# Mutating a nanobody against a thiamine-binding protein domain-containing protein

The target, a thiamine-binding protein domain-containing protein from Basidiomycota: MTLFAVADFCLIPMGTPSPSVGIYIAECQRVLEKMKEEGIKYEMHGYGTNLEGPFDVVSRAIEACHEAVHAMGIPRIATDIRIGTRVDKPDKEQWADGLGENERKRESVRRTLANNTQQQ

The starting nanobody (VHH), numbered sequentially along its chain: EVKLVESGGGLVQPGGSLRLSCAASGFTISKSSVGWYRQTPGKQRDLVADILSSGILFYGDSVKGRFTISRDNTKNTVYLQMNSLKPEDTAVYYCARDELPGGEFFYYWGQGTQVTVSS

Modelled complex:
Amino acid sequence: MTLFAVADFCLIPMGTPSPSVGIYIAECQRVLEKMKEEGIKYEMHGYGTNLEGPFDVVSRAIEACHEAVHAMGIPRIATDIRIGTRVDKPDKEQWADGLGENERKRESVRRTLANNTQQQ
Amino acid sequence: EVKLVESGGGLVQPGGSLRLSCAASGFTISKSSVGWYRQTPGKQRDLVADILSSGILFYGDSVKGRFTISRDNTKNTVYLQMNSLKPEDTAVYYCARDELPGGEFFYYWGQGTQVTVSS
């Protein structure tokens, strides 16, 4: 069984010519888009990026984002990462419906809220 | 107006080589992500190779070690050197530029060039 990772990360470039970092974050999104073929899913949100897939690919994706931003002339990067794994569910269930684990969590909450109104 | 014009496709025997060219106008390739995708009938377009604005390279798994993407910024042109061609490389090859207006991926596509690998 290959470890499956569910993560969120926030890459912070240091030593930028201006406080605007949008061009570096856009390049990270390009990296992640190209790595979808290696079995990851990602979603940029207002405070970071959700990322999930095989642990080794998730790790390489974050590293590839660092490499791309350094290639744009940034000398230092700090990245906050939260990463989780679990081994109490079969691998086939994690990908069976095509939904990522982050989206499945959101859908579970939606169903719970709908069922609560039914109990009135 | 953004324009991408592919050339260099054709018929080639297995084991042979071709070099595709993508001449770009209306934008600067060194400030964009420009790459090659391919499509066989009834299938989605697959990534073949891409060169990001940063210079970072990506290759599809089936072409790694056989294909090389490069760019010439003075000619505003992106190249795909295809070596050790196989029949499964037969496809229409498209040059594409991506752009992220508002955080959504948008692709500008060329007309495509046919590559046929057959004995």

All structures and binding outcomes here are computed predictions, and none comes from an assay.

1. What do I56L and Y107G do to the starting design? The candidate ranks worse, and the starting design stays. Binder Ile56 rests on target Ala68, while binder Tyr107 only grazes target Glu33 and Lys34. Leucine moves the side chain's branch point, and glycine removes a ring and loosens the backbone. Either could matter, but the candidate has no reliable modelled placement to show which.

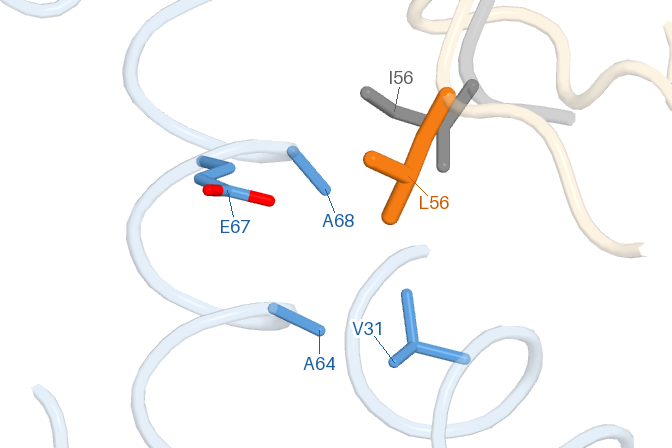
I56L near target Val31, Ala64, Glu67 and Ala68, with the old side chain gray, the new one orange and target residues blue. The close-ups each come from a single predicted structure, whose polar contacts are dashed; the discussion ignores those that don't recur across predictions.

2. How does the binder fare with F58I and F105V? It is predicted to bind far worse. Binder Phe58 lies against target Val31, Lys34 and Met35, and binder Phe105 covers target Gln29, Arg30 and Glu33. Long polar side chains have carbon stems on which a flat ring can lie. Smaller replacements may cover too little of that surface, though the new contacts are uncertain.

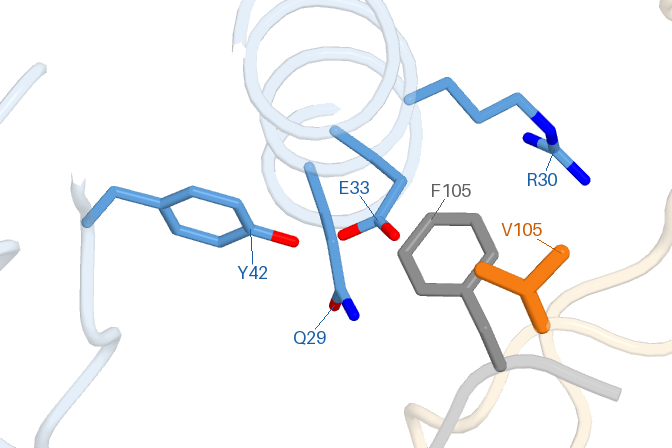
F105V beside target Gln29, Arg30, Glu33 and Tyr42.

3. What follows from S33R with F105L? A large predicted loss follows, with no dependable binding arrangement. Binder Ser33 sits at the edge of target Arg30 and Lys34, so arginine would bring bulk and positive charge toward a positive patch. Leucine keeps binder position 105 hydrophobic but lacks the ring's broad face. Both are plausible costs.

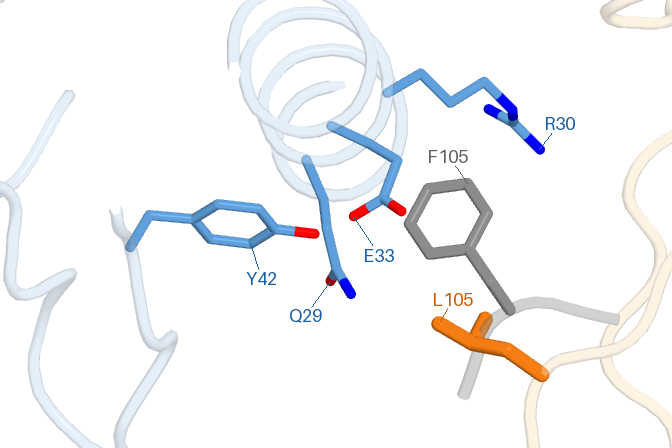
F105L, overlaid on the earlier design's pose, with target Gln29, Arg30, Glu33 and Tyr42.

4. What if F58I is paired with L100V? This candidate ranks better and becomes the best design so far, carrying both mutations forward. Binder Ile58 keeps target Lys34 but gives up Val31 and Met35, while binder Val100 keeps target Gln29 and Arg30 but releases Ala26. Elsewhere, binder Ile56 reaches target Glu67, and binder Asp61 nears the similarly charged target Glu38. These contacts do not readily explain the gain. Since F58I is compatible with improvement, F105V looks the likelier liability in candidate 2.

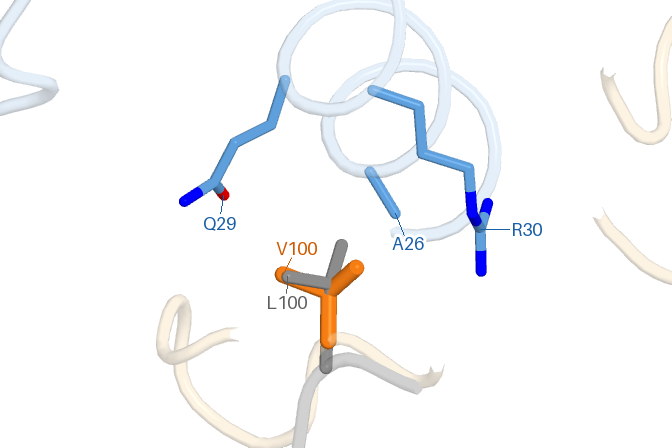
L100V beside target Ala26, Gln29 and Arg30.

5. How do D50E and I56P compare with the best design so far? They rank far worse, and the binder's position becomes uncertain. Binder Asp50 forms a salt bridge with target Lys34, and glutamate keeps the charge but may overshoot its partner. Proline could distort the binder's CDR2 backbone while removing the contact of Ile56 with target Glu67 and Ala68.

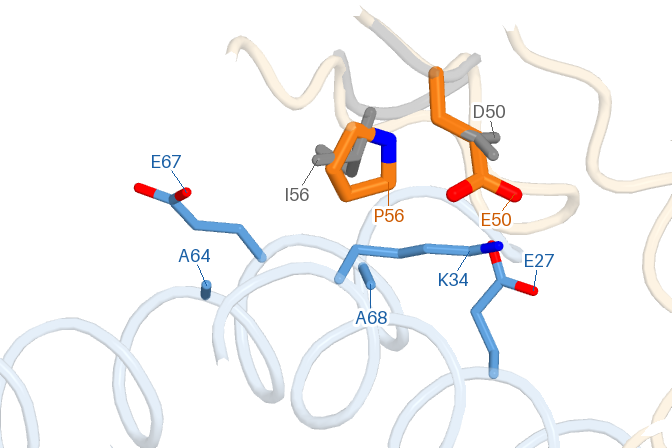
I56P and D50E, overlaid on the earlier design's pose, with target Glu27, Lys34, Ala64, Glu67 and Ala68.

6. What is the effect of I56V and F105V? The candidate is far less likely to bind, by the model, which cannot place it reliably. Both mutations shorten binder side chains, one facing target Glu67 and Ala68, the other target Gln29, Arg30 and Glu33. Another large loss involving Phe105 suggests that its ring matters, although it has not been changed alone.

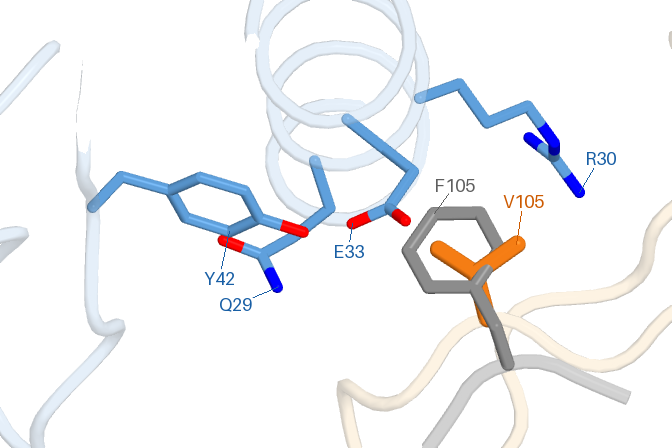
F105V with target Gln29, Arg30, Glu33 and Tyr42.

7. Where do D50A and L52Y leave the design? They are predicted to be very damaging, and no convincing complex emerges. Alanine cannot make the salt bridge from binder Asp50 to target Lys34. Binder Leu52 nestles among target Glu27, Arg30, Val31 and Lys34, on successive turns of a helix, where a larger tyrosine may not fit.

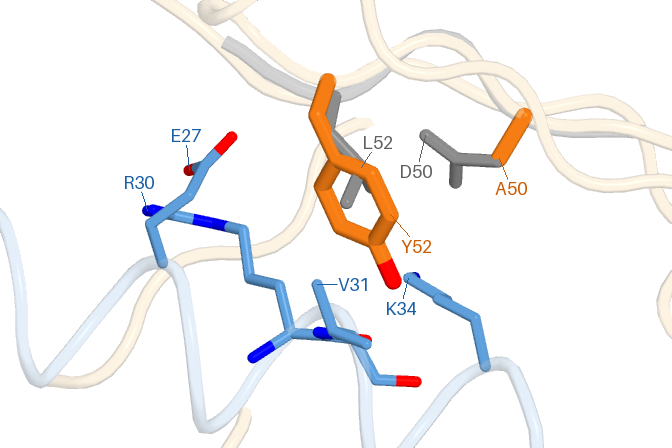
L52Y and D50A, overlaid on the earlier design's pose, with target Glu27, Arg30, Val31 and Lys34.

8. What comes of S53V and F106Y? They give a predicted gain, and both join the best design so far. Binder Ser53 hydrogen-bonds to target Glu27 through its backbone and side chain, whereas Val53 keeps only the backbone bond, so the hydroxyl appears dispensable. Binder position 106 makes no lasting target contact with either ring, and binder Ile56 loses touch with target Glu67. The contacts leave the improvement unexplained.

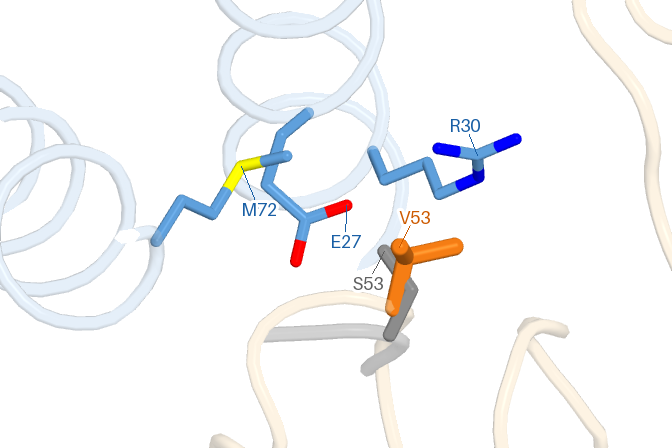
S53V beside target Glu27, Arg30 and Met72.

9. How does the design respond to S54K and G103Q? It is predicted to bind far worse, with no settled placement. Binder Ser54 hydrogen-bonds to target Glu27 through both backbone and side chain, and also touches target Ala68 and Met72. Lysine is probably too long for this niche. Binder Gly103 makes a backbone hydrogen bond to target Gln29, which may require a loop shape that glycine adopts most easily.

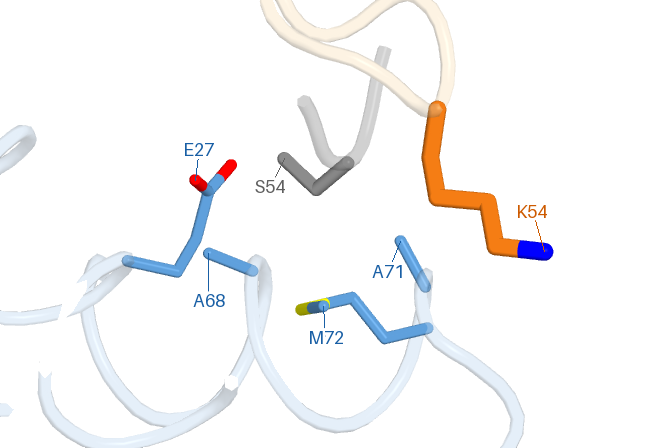
S54K, overlaid on the earlier design's pose, with target Glu27, Ala68, Ala71 and Met72.

10. What happens with S30A and L57I? The pair is predicted to be advantageous and is carried into the best design so far. Neither binder position holds a steady target contact before or after, and binder Leu52 loses its contact with target Lys34. An indirect effect on the shape of CDR1 or CDR2 is conceivable, but no new interaction accounts for the result.

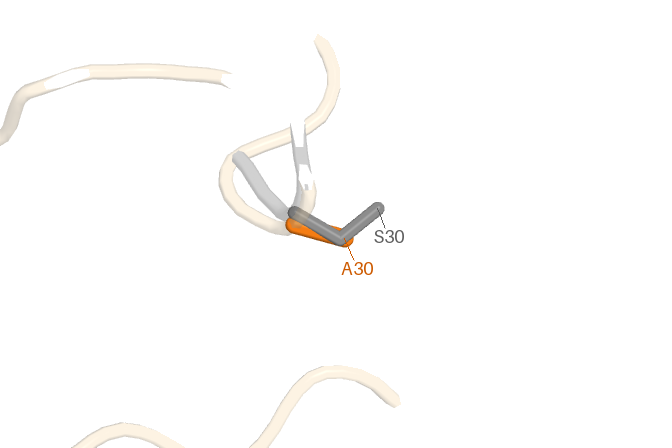
S30A, with no target residue close enough to be drawn.

11. How do L52K and S54K fare together? They rank far worse, without a trustworthy bound structure. Both binder positions adjoin target Glu27, so lysines might seem complementary. However, binder Leu52 also touches target Arg30, which is positive, and Val31, which is hydrophobic, while binder Ser54 bonds at close range. Repulsion and crowding could outweigh any attraction.

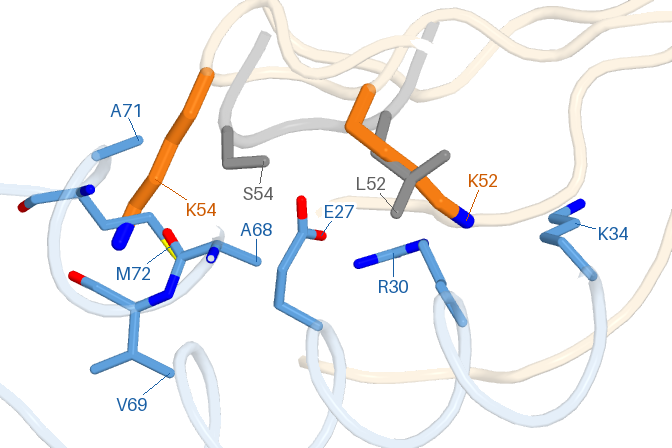
S54K and L52K, overlaid on the earlier design's pose, with target Glu27, Arg30, Lys34, Ala68, Val69, Ala71 and Met72.

12. What do S33F and S54I bring? They bring a large predicted loss, and the new contacts cannot be assigned. In the best design so far, binder Ser33 lies against target Arg30, perhaps leaving no room for a ring. Isoleucine at binder position 54 removes the hydroxyl that bonds to target Glu27 and adds bulk near target Ala68 and Met72.

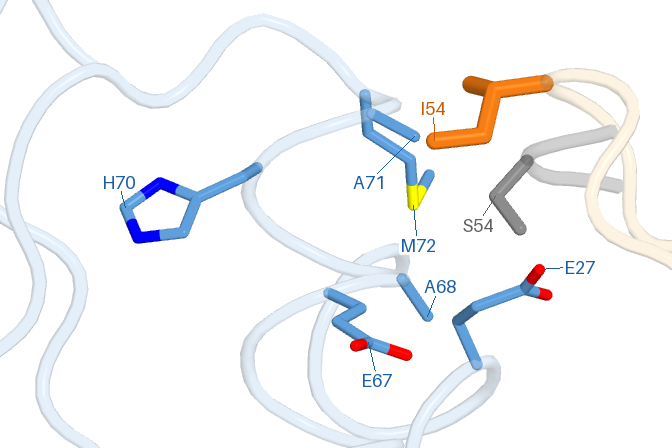
S54I, overlaid on the earlier design's pose, with target Glu27, Glu67, Ala68, His70, Ala71 and Met72.

13. Where does a candidate with V53N and I56E rank? It ranks far worse, and its placement is unresolved. In the best design so far, binder Ile56 again touches target Glu67 as well as Ala68, so glutamate would replace a hydrophobic contact with a possible charge repulsion. Binder Val53 bonds to target Glu27 through its backbone, which asparagine could in principle also do.

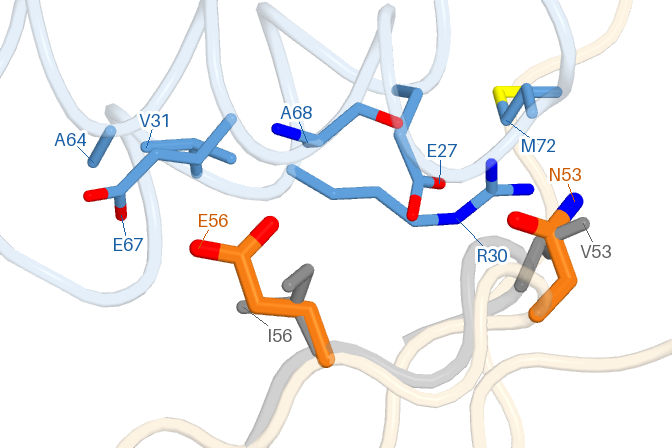
I56E and V53N, overlaid on the earlier design's pose, with target Glu27, Arg30, Val31, Ala64, Glu67, Ala68 and Met72.

14. What is predicted for S33L and G103D? The candidate is far less likely to bind, by the model, and finds no clear position on the target. Leucine may crowd target Arg30 where binder Ser33 fits, consistent with the losses accompanying arginine and phenylalanine there. Aspartate may restrict the loop that lets binder Gly103 bond to target Gln29.

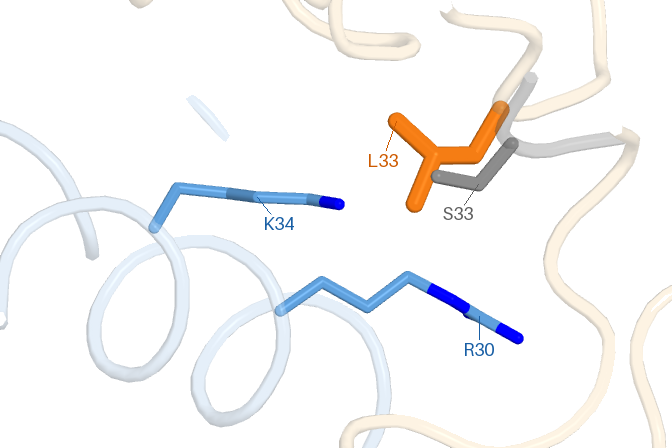
S33L beside target Arg30 and Lys34.

15. How do V53D and D98E affect the design? They are predicted to be very damaging, leaving no reliable structure to inspect. Binder Asp98 forms salt bridges with target Arg30 and Lys34, a geometry that the longer glutamate may spoil. Aspartate at binder position 53 would also put negative charge beside target Glu27.

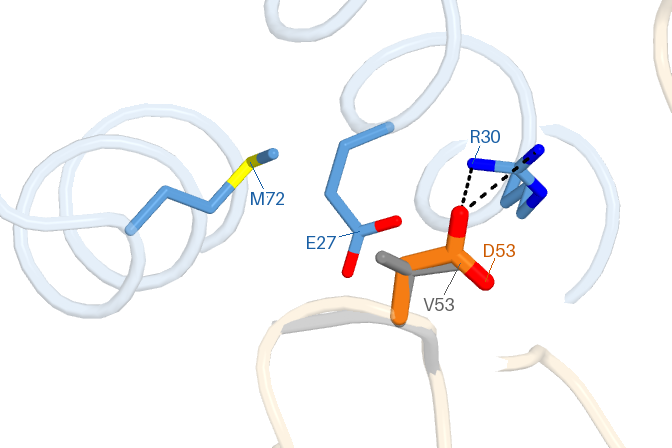
V53D beside target Glu27, Arg30 and Met72.

16. What results from V53I with I56F? The candidate is predicted to bind far worse. Binder Ile53 keeps the backbone bond to target Glu27 and reaches Arg30, while binder Phe56 adds target Ala64 to Glu67 and Ala68. Binder Leu47 also gains a backbone hydrogen bond to target Glu37. Yet binder Ser33, Ser54 and Val100 lose target Arg30, Ala68 and Gln29, respectively. The added bulk may shift the binder, gaining local contacts at the expense of overall fit.

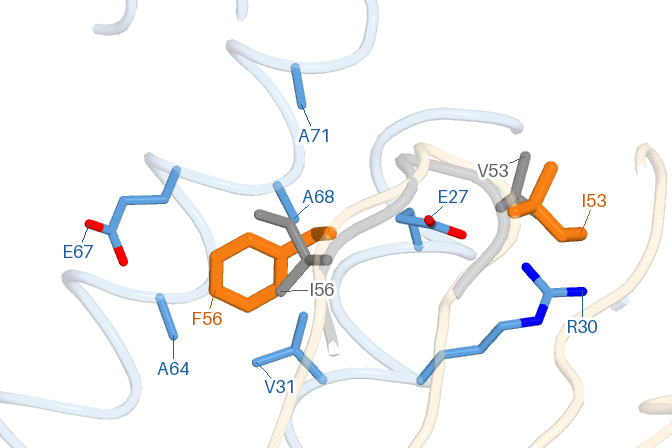
I56F and V53I with target Glu27, Arg30, Val31, Ala64, Glu67, Ala68 and Ala71.

17. What about V100E and G103H? They produce a large predicted loss. Binder Val100 sits against target Gln29 and Arg30, whereas Glu100 merely brushes target Ala26 and Arg30, forming no salt bridge. Binder His103 loses glycine's backbone bond to target Gln29, and binder Ser33 loses target Arg30. Binder Leu52 and Tyr107 gain contact with target Lys34, and binder Val53 with target Arg30, but these apparently cannot offset the losses.

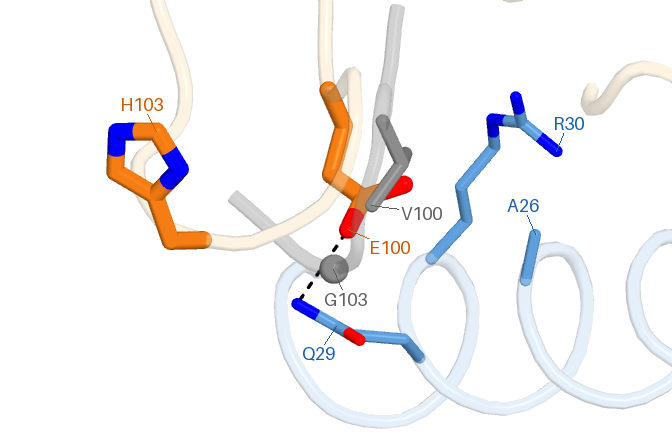
V100E and G103H with target Ala26, Gln29 and Arg30.

18. How does V53I fare alongside V100I? The pair is predicted to be tolerated, ranking about the same, and is not carried forward. The binder's isoleucines keep the valines' contacts, with Ile53 adding target Arg30 and Ile100 adding target Ala26, while binder Ser33 loses target Arg30. The extra carbon brings no net benefit. Tolerance of V53I here points to I56F as the likelier problem in candidate 16.

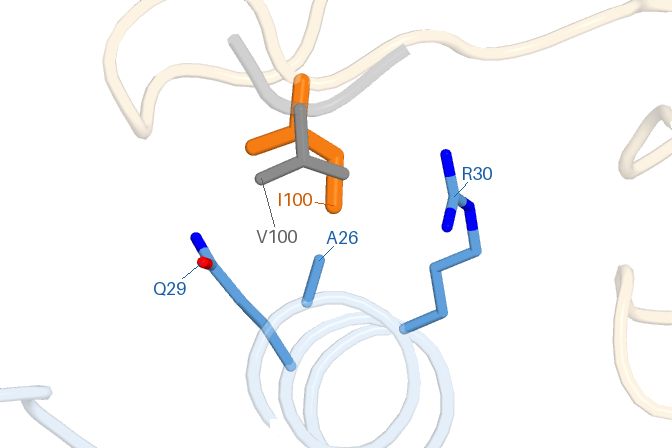
V100I beside target Ala26, Gln29 and Arg30.

19. What do L52E and V53R do? The candidate ranks far worse and has no well-defined placement. Glutamate might pair with target Arg30, and arginine with target Glu27, but nearby opposite charges do not guarantee a salt bridge. Replacing binder Leu52 would sacrifice hydrophobic contact with target Val31 and could bury a charge, while arginine may disturb the backbone bond from binder position 53 to target Glu27.

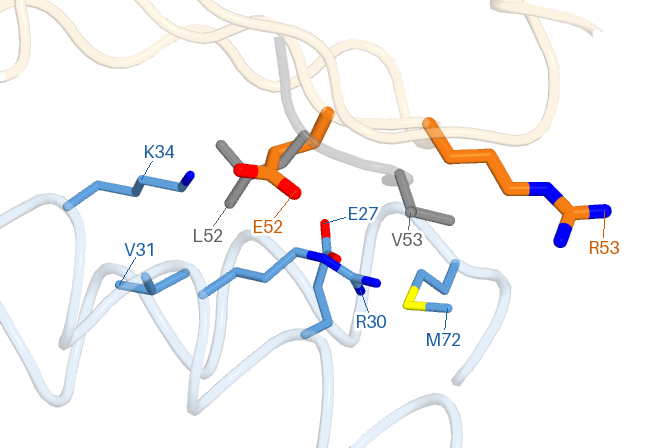
L52E and V53R, overlaid on the earlier design's pose, with target Glu27, Arg30, Val31, Lys34 and Met72.

The best design overall is candidate 10, which carries S30A, S53V, L57I, F58I, L100V and F106Y. It ranks far better than the starting design, and its interface is predicted with moderate confidence.

Its sequence: EVKLVESGGGLVQPGGSLRLSCAASGFTIAKSSVGWYRQTPGKQRDLVADILVSGIIIYGDSVKGRFTISRDNTKNTVYLQMNSLKPEDTAVYYCARDEVPGGEFYYYWGQGTQVTVSS

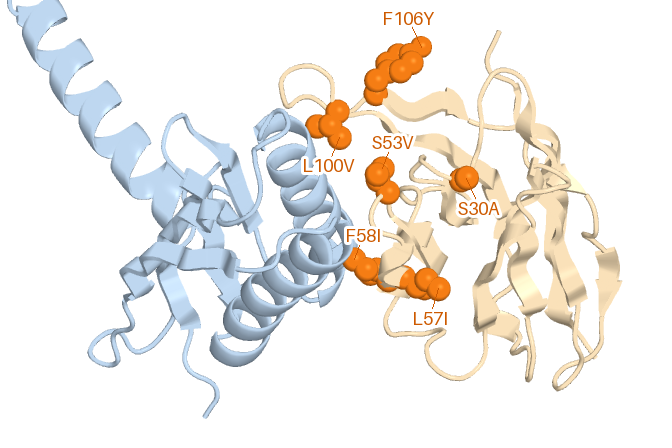
The whole final complex, with the target pale blue, the binder pale orange and side chains that differ from the start as orange spheres.

What does this target want from a binder? Because mutations come in pairs, the preferences of single positions are inferences. The predictions favor short acidic side chains facing the target's positive helical patch: binder Asp50 pairs with target Lys34, and binder Asp98 with target Arg30 and Lys34. Binder Tyr37 and Leu47, both untested, also contact target Lys34. Small residues are favored where the chains approach closely, with binder Ser33 against target Arg30, binder Ser54 bonding to target Glu27, and binder Gly103 bonding to target Gln29.

Around these, the predictions favor hydrophobic side chains of matching size. Binder Leu52 and Ile58 both meet target Val31 in the final complex, binder Ile56 covers target Glu67 and Ala68, and the ring of binder Phe105 spans target Gln29, Arg30 and Glu33. Valine or isoleucine suits binder positions 53 and 100. The binder changes to avoid, by the model, are enlarging Ser33, Ser54 or Gly103, lengthening Asp50 or Asp98, removing the Phe105 ring, reshaping Leu52 or Ile56, and putting charges at the hydrophobic positions, even where the target offers an opposite charge nearby.